Student: The target is a carrier domain-containing protein from Streptomyces.

Target sequence: MPQPADLASVRAFVERELVDFGAEPDAITDQARLDELEIDSLGVVELTASVKREFGADVPLEALTKDLTVAAVVALIQDAAAA

Starting binder: SSLSPEEADRLARDWRRFVEEARREDPDLSRAELRRRFFEKLRRARERDDEDSELAAVFLAYLEGFQ

This is the structural model for those sequences.
């Protein structure tokens, strides 16, 4: 059963996944970029898969670029979940 | 787009399985070391010249070209 994609739920989920993929927890702010958090291409692939499982949201890989902020990633997930 | 949704799902599953298997033997393997090993596995698969070699080539093109 997919989880509701409200802002708080998606933001918390993204933070947990980024930590799992190697980001420093204290560095994860809304304005932090994926490259600043040292998220690699495998992390992006993993994120899309876990987002699909958790929220039923299909985020295209090409939308997730190195320069995206955490806030932008959260917004993409919410938009994909609403579609 | 560099990967179809099916290809992205397959890559994610292959990577997860690879990590799980490697860490079963050595639980302290870093993500950086696992990444290096996984890329080497894909490069070897690309050299096999079979249907799996084409998929490995597609995966490497995406993973190495990520922007």
């Amino acid at each position: 059963m997919p989880q509701p994609a409200d802002l708080a739920s998606v933001r918390a989920f993204v933070e947990r996944e980024l930590v799992d993929f190697g980001a420093e927890p204290d560095a994860i702010t809304d304005q932090a970029r994926l490259d600043e958090l040292e998220i690699d291409s495998l992390g992006v692939v993993e994120l899309t898969a876990s987002v699909k499982r958790e929220f039923g949201a299909d985020v295209p890989l090409e939308a997730l670029t190195k320069d995206l902020t955490v806030a932008a990633v959260v917004a993409l997930i919410q938009d994909a979940a609403a579609a | 787009s560099s990967l179809s949704p099916e290809e992205a799902d397959r890559l994610a599953r292959d990577w997860r399985r690879f990590v799980e298997e490697a860490r079963r033997e050595d639980p302290d393997l870093s993500r950086a070391e696992l990444r290096r090993r996984f890329f080497e596995k894909l490069r070897r698969a690309r050299e096999r010249d079979d249907e799996d070699s084409e998929l490995a080539a597609v995966f490497l093109a995406y993973l190495e070209g990520f922007q």

All structures and effects of sequence changes here are computed predictions, not measurements.

True or false: the binder substitution D9E changes binding very little.

Tutor: True, as predicted. Binder D9 only grazes target K52, while the longer glutamate forms a salt bridge with it. That brings no clear benefit, perhaps because water competes for both charges. The starting design remains the incumbent, our best so far.

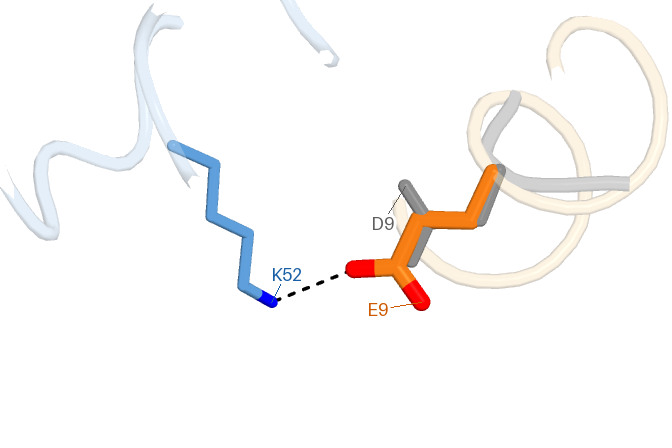
D9E beside target K52, with the old side chain gray, the new one orange and target residues blue. Only one of the repeated predictions is pictured each time, with dashes for its possible hydrogen bonds; a bond that most other predictions lack is treated as absent in the text.

Student: If we make W15D, do we lose affinity?

Tutor: Yes, predicted affinity falls. W15 rests against target L42 and E46 and hydrogen-bonds to E46. Aspartate still touches both, but puts a negative charge beside E46, and binder R31 loses its salt bridges to target D40 and E46. Repulsion probably contributes.

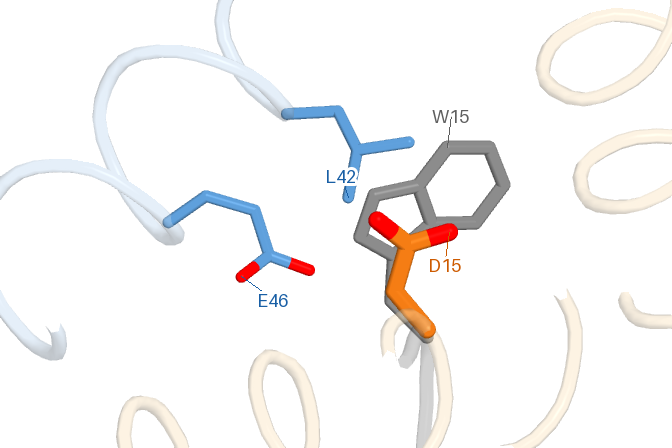
W15D with target L42 and E46.

Student: Would Y62V hurt how this binder sticks?

Tutor: Yes, it's predicted to hurt. From the binder's third helix, Y62 covers target V45 and L61. Valine reaches only L61, so it seems too short to span this hydrophobic patch.

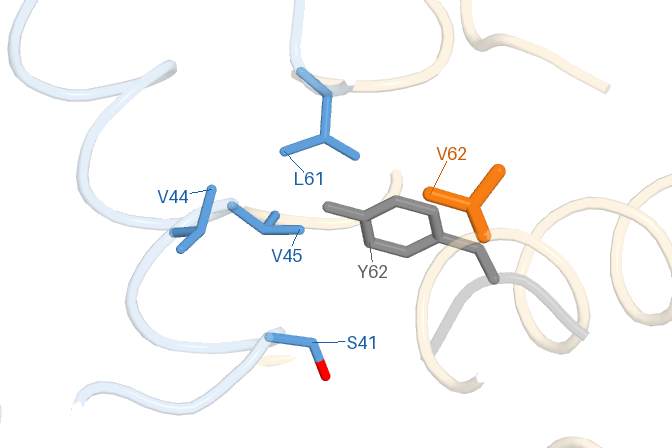
Y62V with target S41, V44, V45 and L61.

Student: Would R31N, F38V and Q67T together be worth keeping?

Tutor: No, predicted binding declines sharply. In the incumbent, R31 pairs with target D40 and E46, F38 contacts target L42, and Q67 bonds backbone to backbone with target K66. The variant cannot be placed reliably on the target, so its contacts are unknown and no single substitution can be blamed.

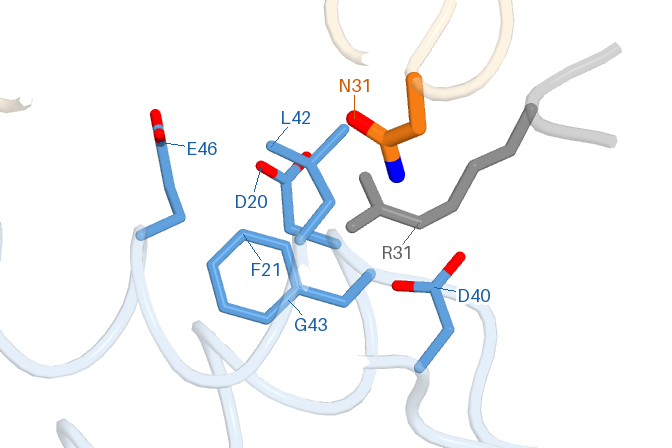
R31N with target D20, F21, D40, L42, G43 and E46.

Student: Weaker or stronger: the binder with W15Y?

Tutor: Weaker, by prediction. Tyrosine keeps the packing against target L42 and E46 but loses the hydrogen bond to E46. An aromatic ring alone seems insufficient; tryptophan offers both a broad surface and a well-placed donor.

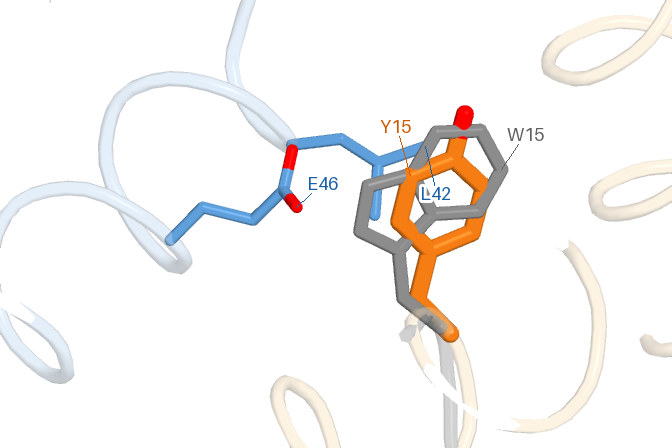
W15Y with target L42 and E46.

Student: How does L3K alter the interaction?

Tutor: The modelled interaction is diminished. L3, in the binder's opening loop, lies against target L61, whereas lysine finds no lasting contact. A charged tip is probably a poor partner for that leucine.

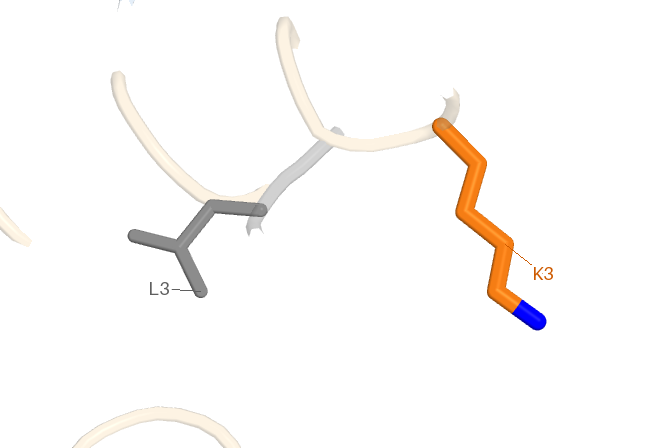
L3K, with the old binder laid onto the new pose.

Student: True or false: R31E changes binding very little.

Tutor: False; predicted binding deteriorates greatly. This second-helix position still touches target F21, but its salt bridges to D40 and E46 vanish, as does binder W15's hydrogen bond to E46. These two target acids appear to need a positive partner.

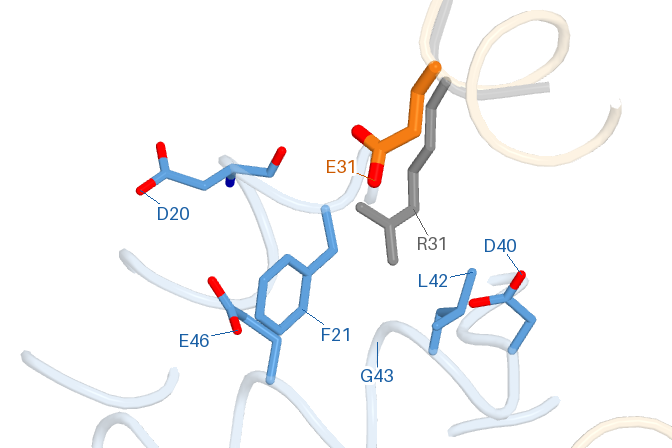
R31E with target D20, F21, D40, L42, G43 and E46.

Student: If we make D9G, L11H and A12I, do we lose affinity?

Tutor: Yes, predicted affinity drops steeply. I12 adds packing against target V45 and E46, but H11 loses leucine's hold on V45, and G9 has no stable contact. Glycine may also loosen the first helix, though the three effects can't be separated.

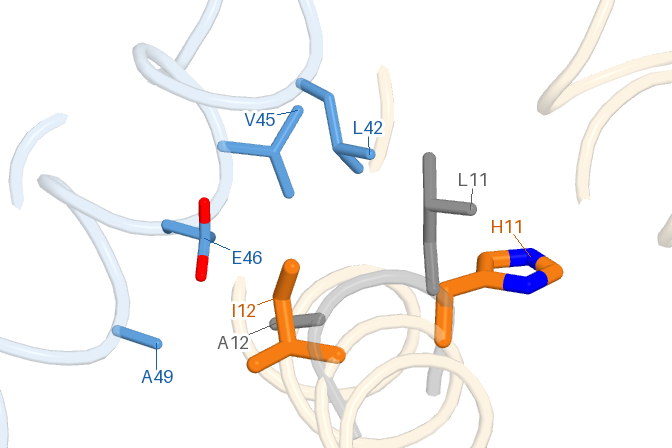
A12I and L11H with target L42, V45, E46 and A49.

Student: Would L11Y, R35L and L63F hurt binding?

Tutor: Yes, they're predicted to hurt badly. Y11 gains a hydrogen bond to target S41 and contact with L42. However, L35 cannot keep arginine's salt bridge to target D40, and F63 loses leucine's packing and backbone hydrogen bond at target S41. Together, the losses apparently outweigh the gains.

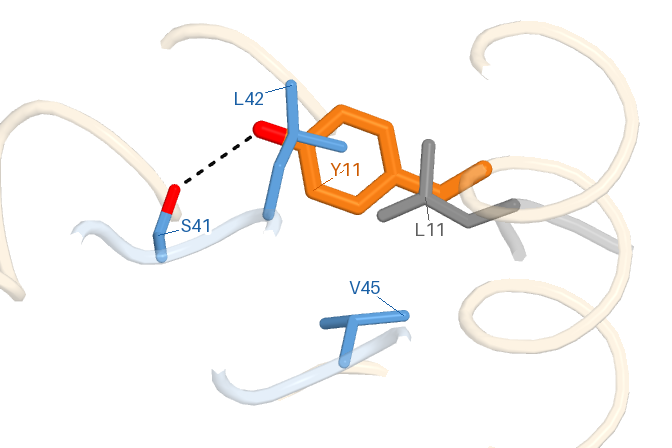
L11Y with target S41, L42 and V45.

Student: If F66R were adopted, would it be worth keeping?

Tutor: Not especially; predicted binding barely changes. F66, in the binder's closing loop, contacts target D40, S41, V44 and K66, while arginine retains only S41. The contacts don't explain why that loss is tolerated.

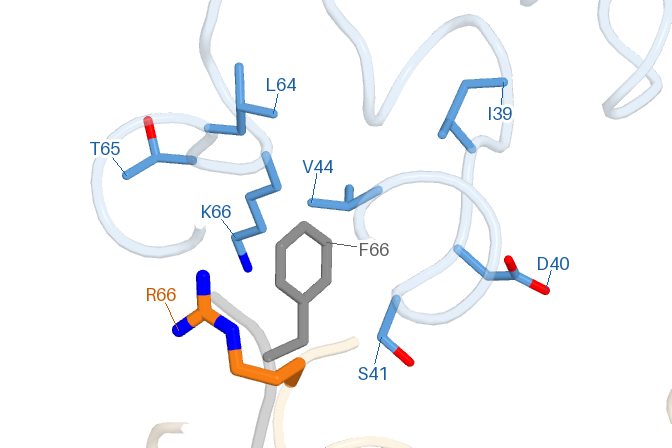
F66R with target I39, D40, S41, V44, L64, T65 and K66.

Student: Weaker or stronger with F66W?

Tutor: Stronger, in the prediction. Tryptophan keeps phenylalanine's partners and also reaches target L34, I39, L64 and T65, with a hydrogen bond to the L64 backbone. Its larger ring probably fills this site better, and it carries an NH donor that phenylalanine lacks. This variant becomes the incumbent.

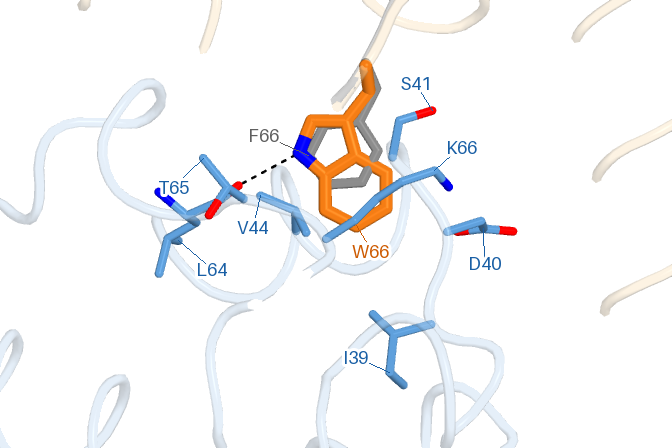
F66W with target I39, D40, S41, V44, L64, T65 and K66.

Student: State how Y62F alters the interaction.

Tutor: It leaves the predicted interaction essentially unaltered. Phenylalanine covers target V45 and L61 as tyrosine does, suggesting that the ring matters more than the hydroxyl. The incumbent keeps Y62.

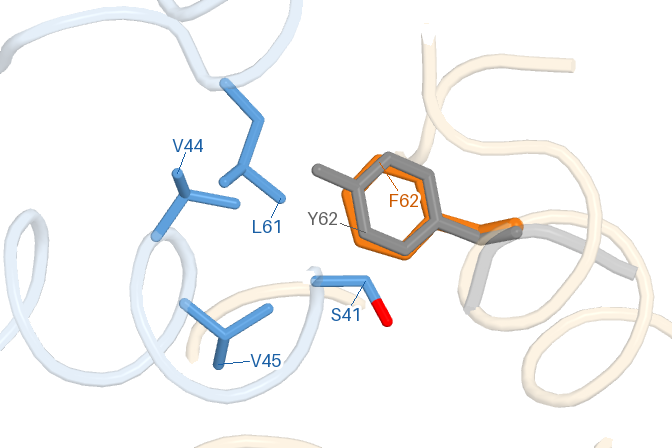
Y62F with target S41, V44, V45 and L61.

Student: True or false: compared with the incumbent, L63R changes binding very little.

Tutor: False; binding is expected to deteriorate. L63 nestles against target S41 and L42, with a backbone hydrogen bond to S41. Arginine merely brushes S41. Binder Y62 picks up contacts there, but they apparently can't replace leucine's close fit.

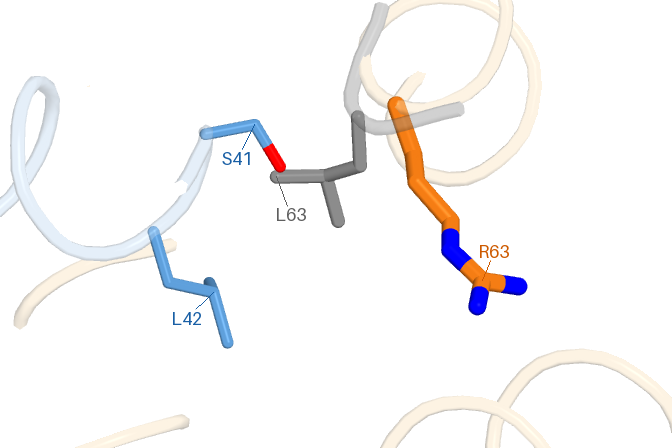
L63R with target S41 and L42.

Student: Do we lose affinity with W15K, R35K and Y62M?

Tutor: Yes, predicted affinity falls a long way. K15 forms a salt bridge with target E46, K35 keeps the one to target D40 but leaves L42, and M62 still covers target V45 and L61. Meanwhile, binder R31 loses both its salt bridges. The lysines may compete with it for those acids, though this variant isolates no cause.

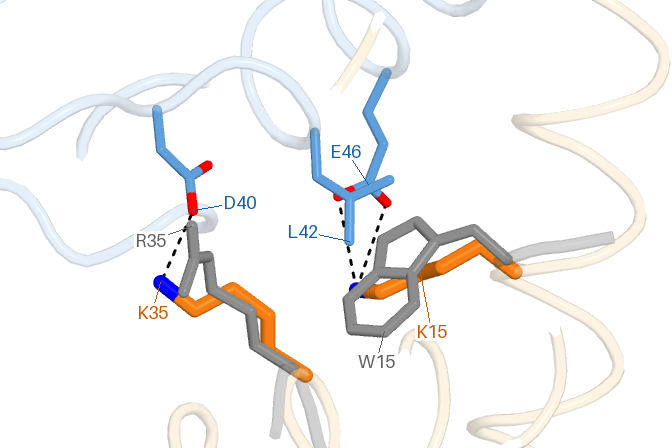
W15K and R35K with target D40, L42 and E46.

Student: Would P5M, A8I and F39L hurt how the binder sticks?

Tutor: No, they're actually predicted to help. Where proline has no stable contact, M5 lies against target T48, K52 and D58. I8 presses on target T48 and L61, where alanine hardly reaches the surface. L39 gives up contact with target L42, and binder R35 trades its bridge to target D40 for a hydrogen bond to S41. Broader packing by the first helix plausibly explains the gain, but the credit belongs to the set. All three join W66 in the incumbent.

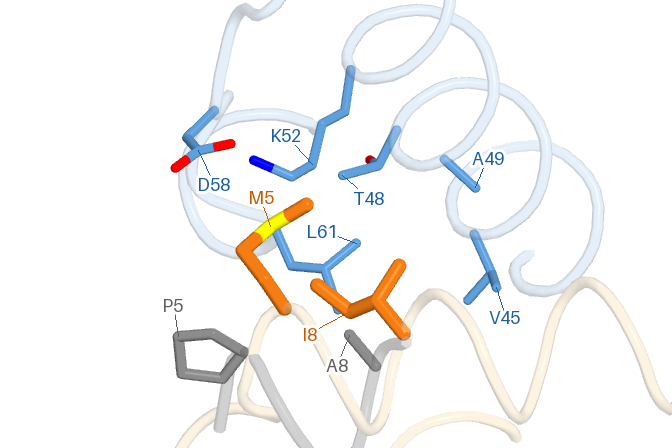
A8I and P5M with target V45, T48, A49, K52, D58 and L61.

Student: Would I8M be worth adopting?

Tutor: No, modelled binding declines. Methionine keeps target T48 and L61 and adds V45, but binder M5 loses target T48 and K52. The branched, less flexible isoleucine may support its neighbour's packing better.

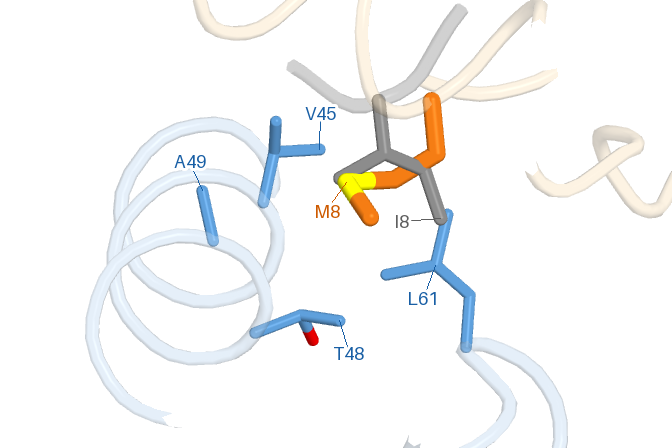
I8M with target V45, T48, A49 and L61.

Student: Weaker or stronger: the variant with I8W, A12S and W66H?

Tutor: Much weaker, by prediction. W8 gains a hydrogen bond to target T48 and wider packing, while S12, like alanine, scarcely meets the target. H66 loses tryptophan's extensive packing and its bond to target L64. Binder Q67 also loses its backbone bond to target K66, and binder M5 slips off target T48 and K52. Either end of the binder could contribute.

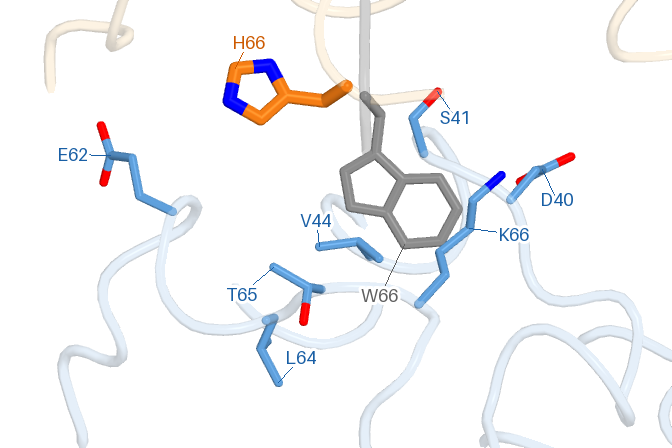
W66H with target D40, S41, V44, E62, L64, T65 and K66.

Student: How does S2V alter the interaction?

Tutor: The computed interaction is about the same. Serine skims target E62, and valine skims L61 and E62, so this loop position seems too peripheral for the swap to matter. The incumbent keeps S2.

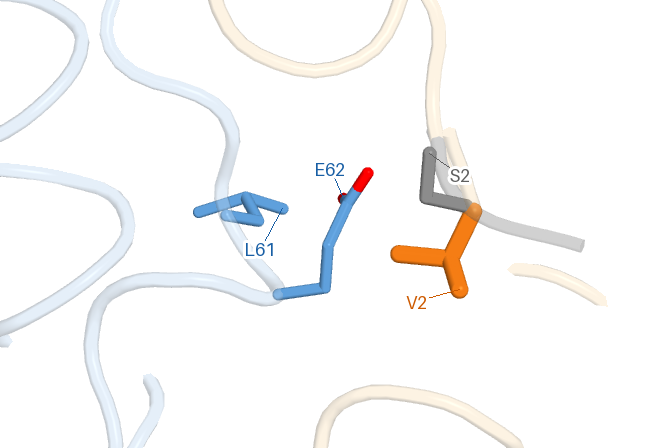
S2V with target L61 and E62.

Student: True or false: S2E, R16H and Y62R together change binding very little.

Tutor: False; predicted binding deteriorates severely. H16 removes a positive charge near target R53 and hydrogen-bonds to target E46. R62 gains a salt bridge to target E62 but abandons V45. E2 brings a like charge beside that same E62, and binder L3 loses target L61. Lost hydrophobic packing and new repulsion may jointly outweigh the added polar bonds.

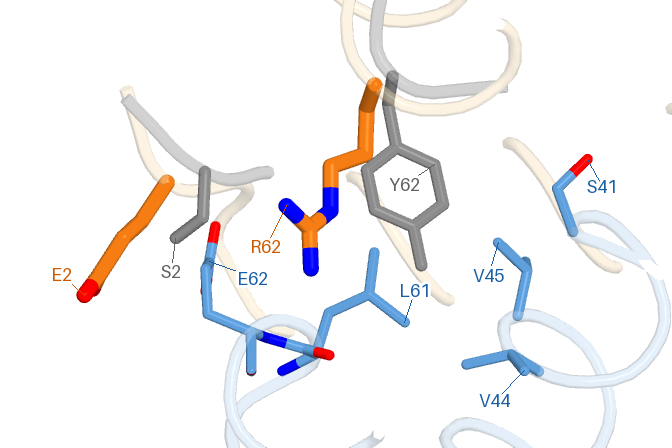
Y62R and S2E with target S41, V44, V45, L61 and E62.

Student: Which design is best overall?

Tutor: The incumbent carrying P5M, A8I, F39L and F66W. It is predicted to bind far better than the start, with a confidently modelled interface.

Final binder: SSLSMEEIDRLARDWRRFVEEARREDPDLSRAELRRRFLEKLRRARERDDEDSELAAVFLAYLEGWQ

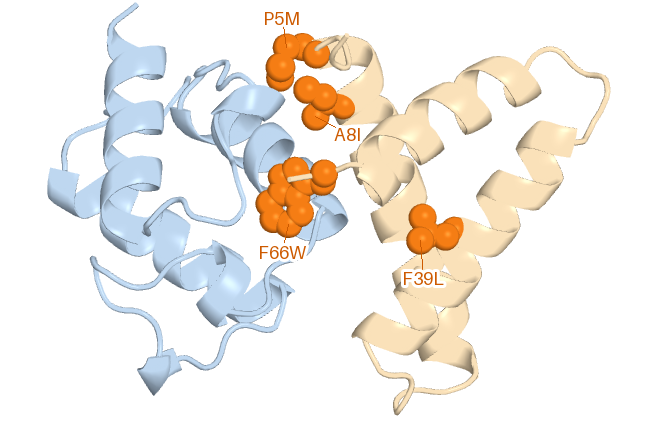
The final complex, with the target pale blue, the binder pale orange and side chains that differ from the start as orange spheres.

Student: What does this target want from a binder?

Tutor: The predictions favor arginine at binder position 31, pairing with target D40 and E46, and tryptophan at 15, covering target L42 while bonding to E46. They favor another tryptophan at 66, where it packs broadly and bonds to the target's L64 backbone.

Around these, they favor hydrophobic side chains of suitable size: binder L3 against target L61, L11 against target V45, L63 against target S41 and L42, and tyrosine or phenylalanine at 62 across target V45 and L61. Binder M5 and I8 extend that surface toward target T48 and K52.

They disfavor acids at binder positions 15 and 31, positive charges replacing the leucines at 3 and 63, and a short side chain at 62. An added salt bridge or hydrogen bond is no assurance of better predicted binding, especially when existing contacts are lost alongside it.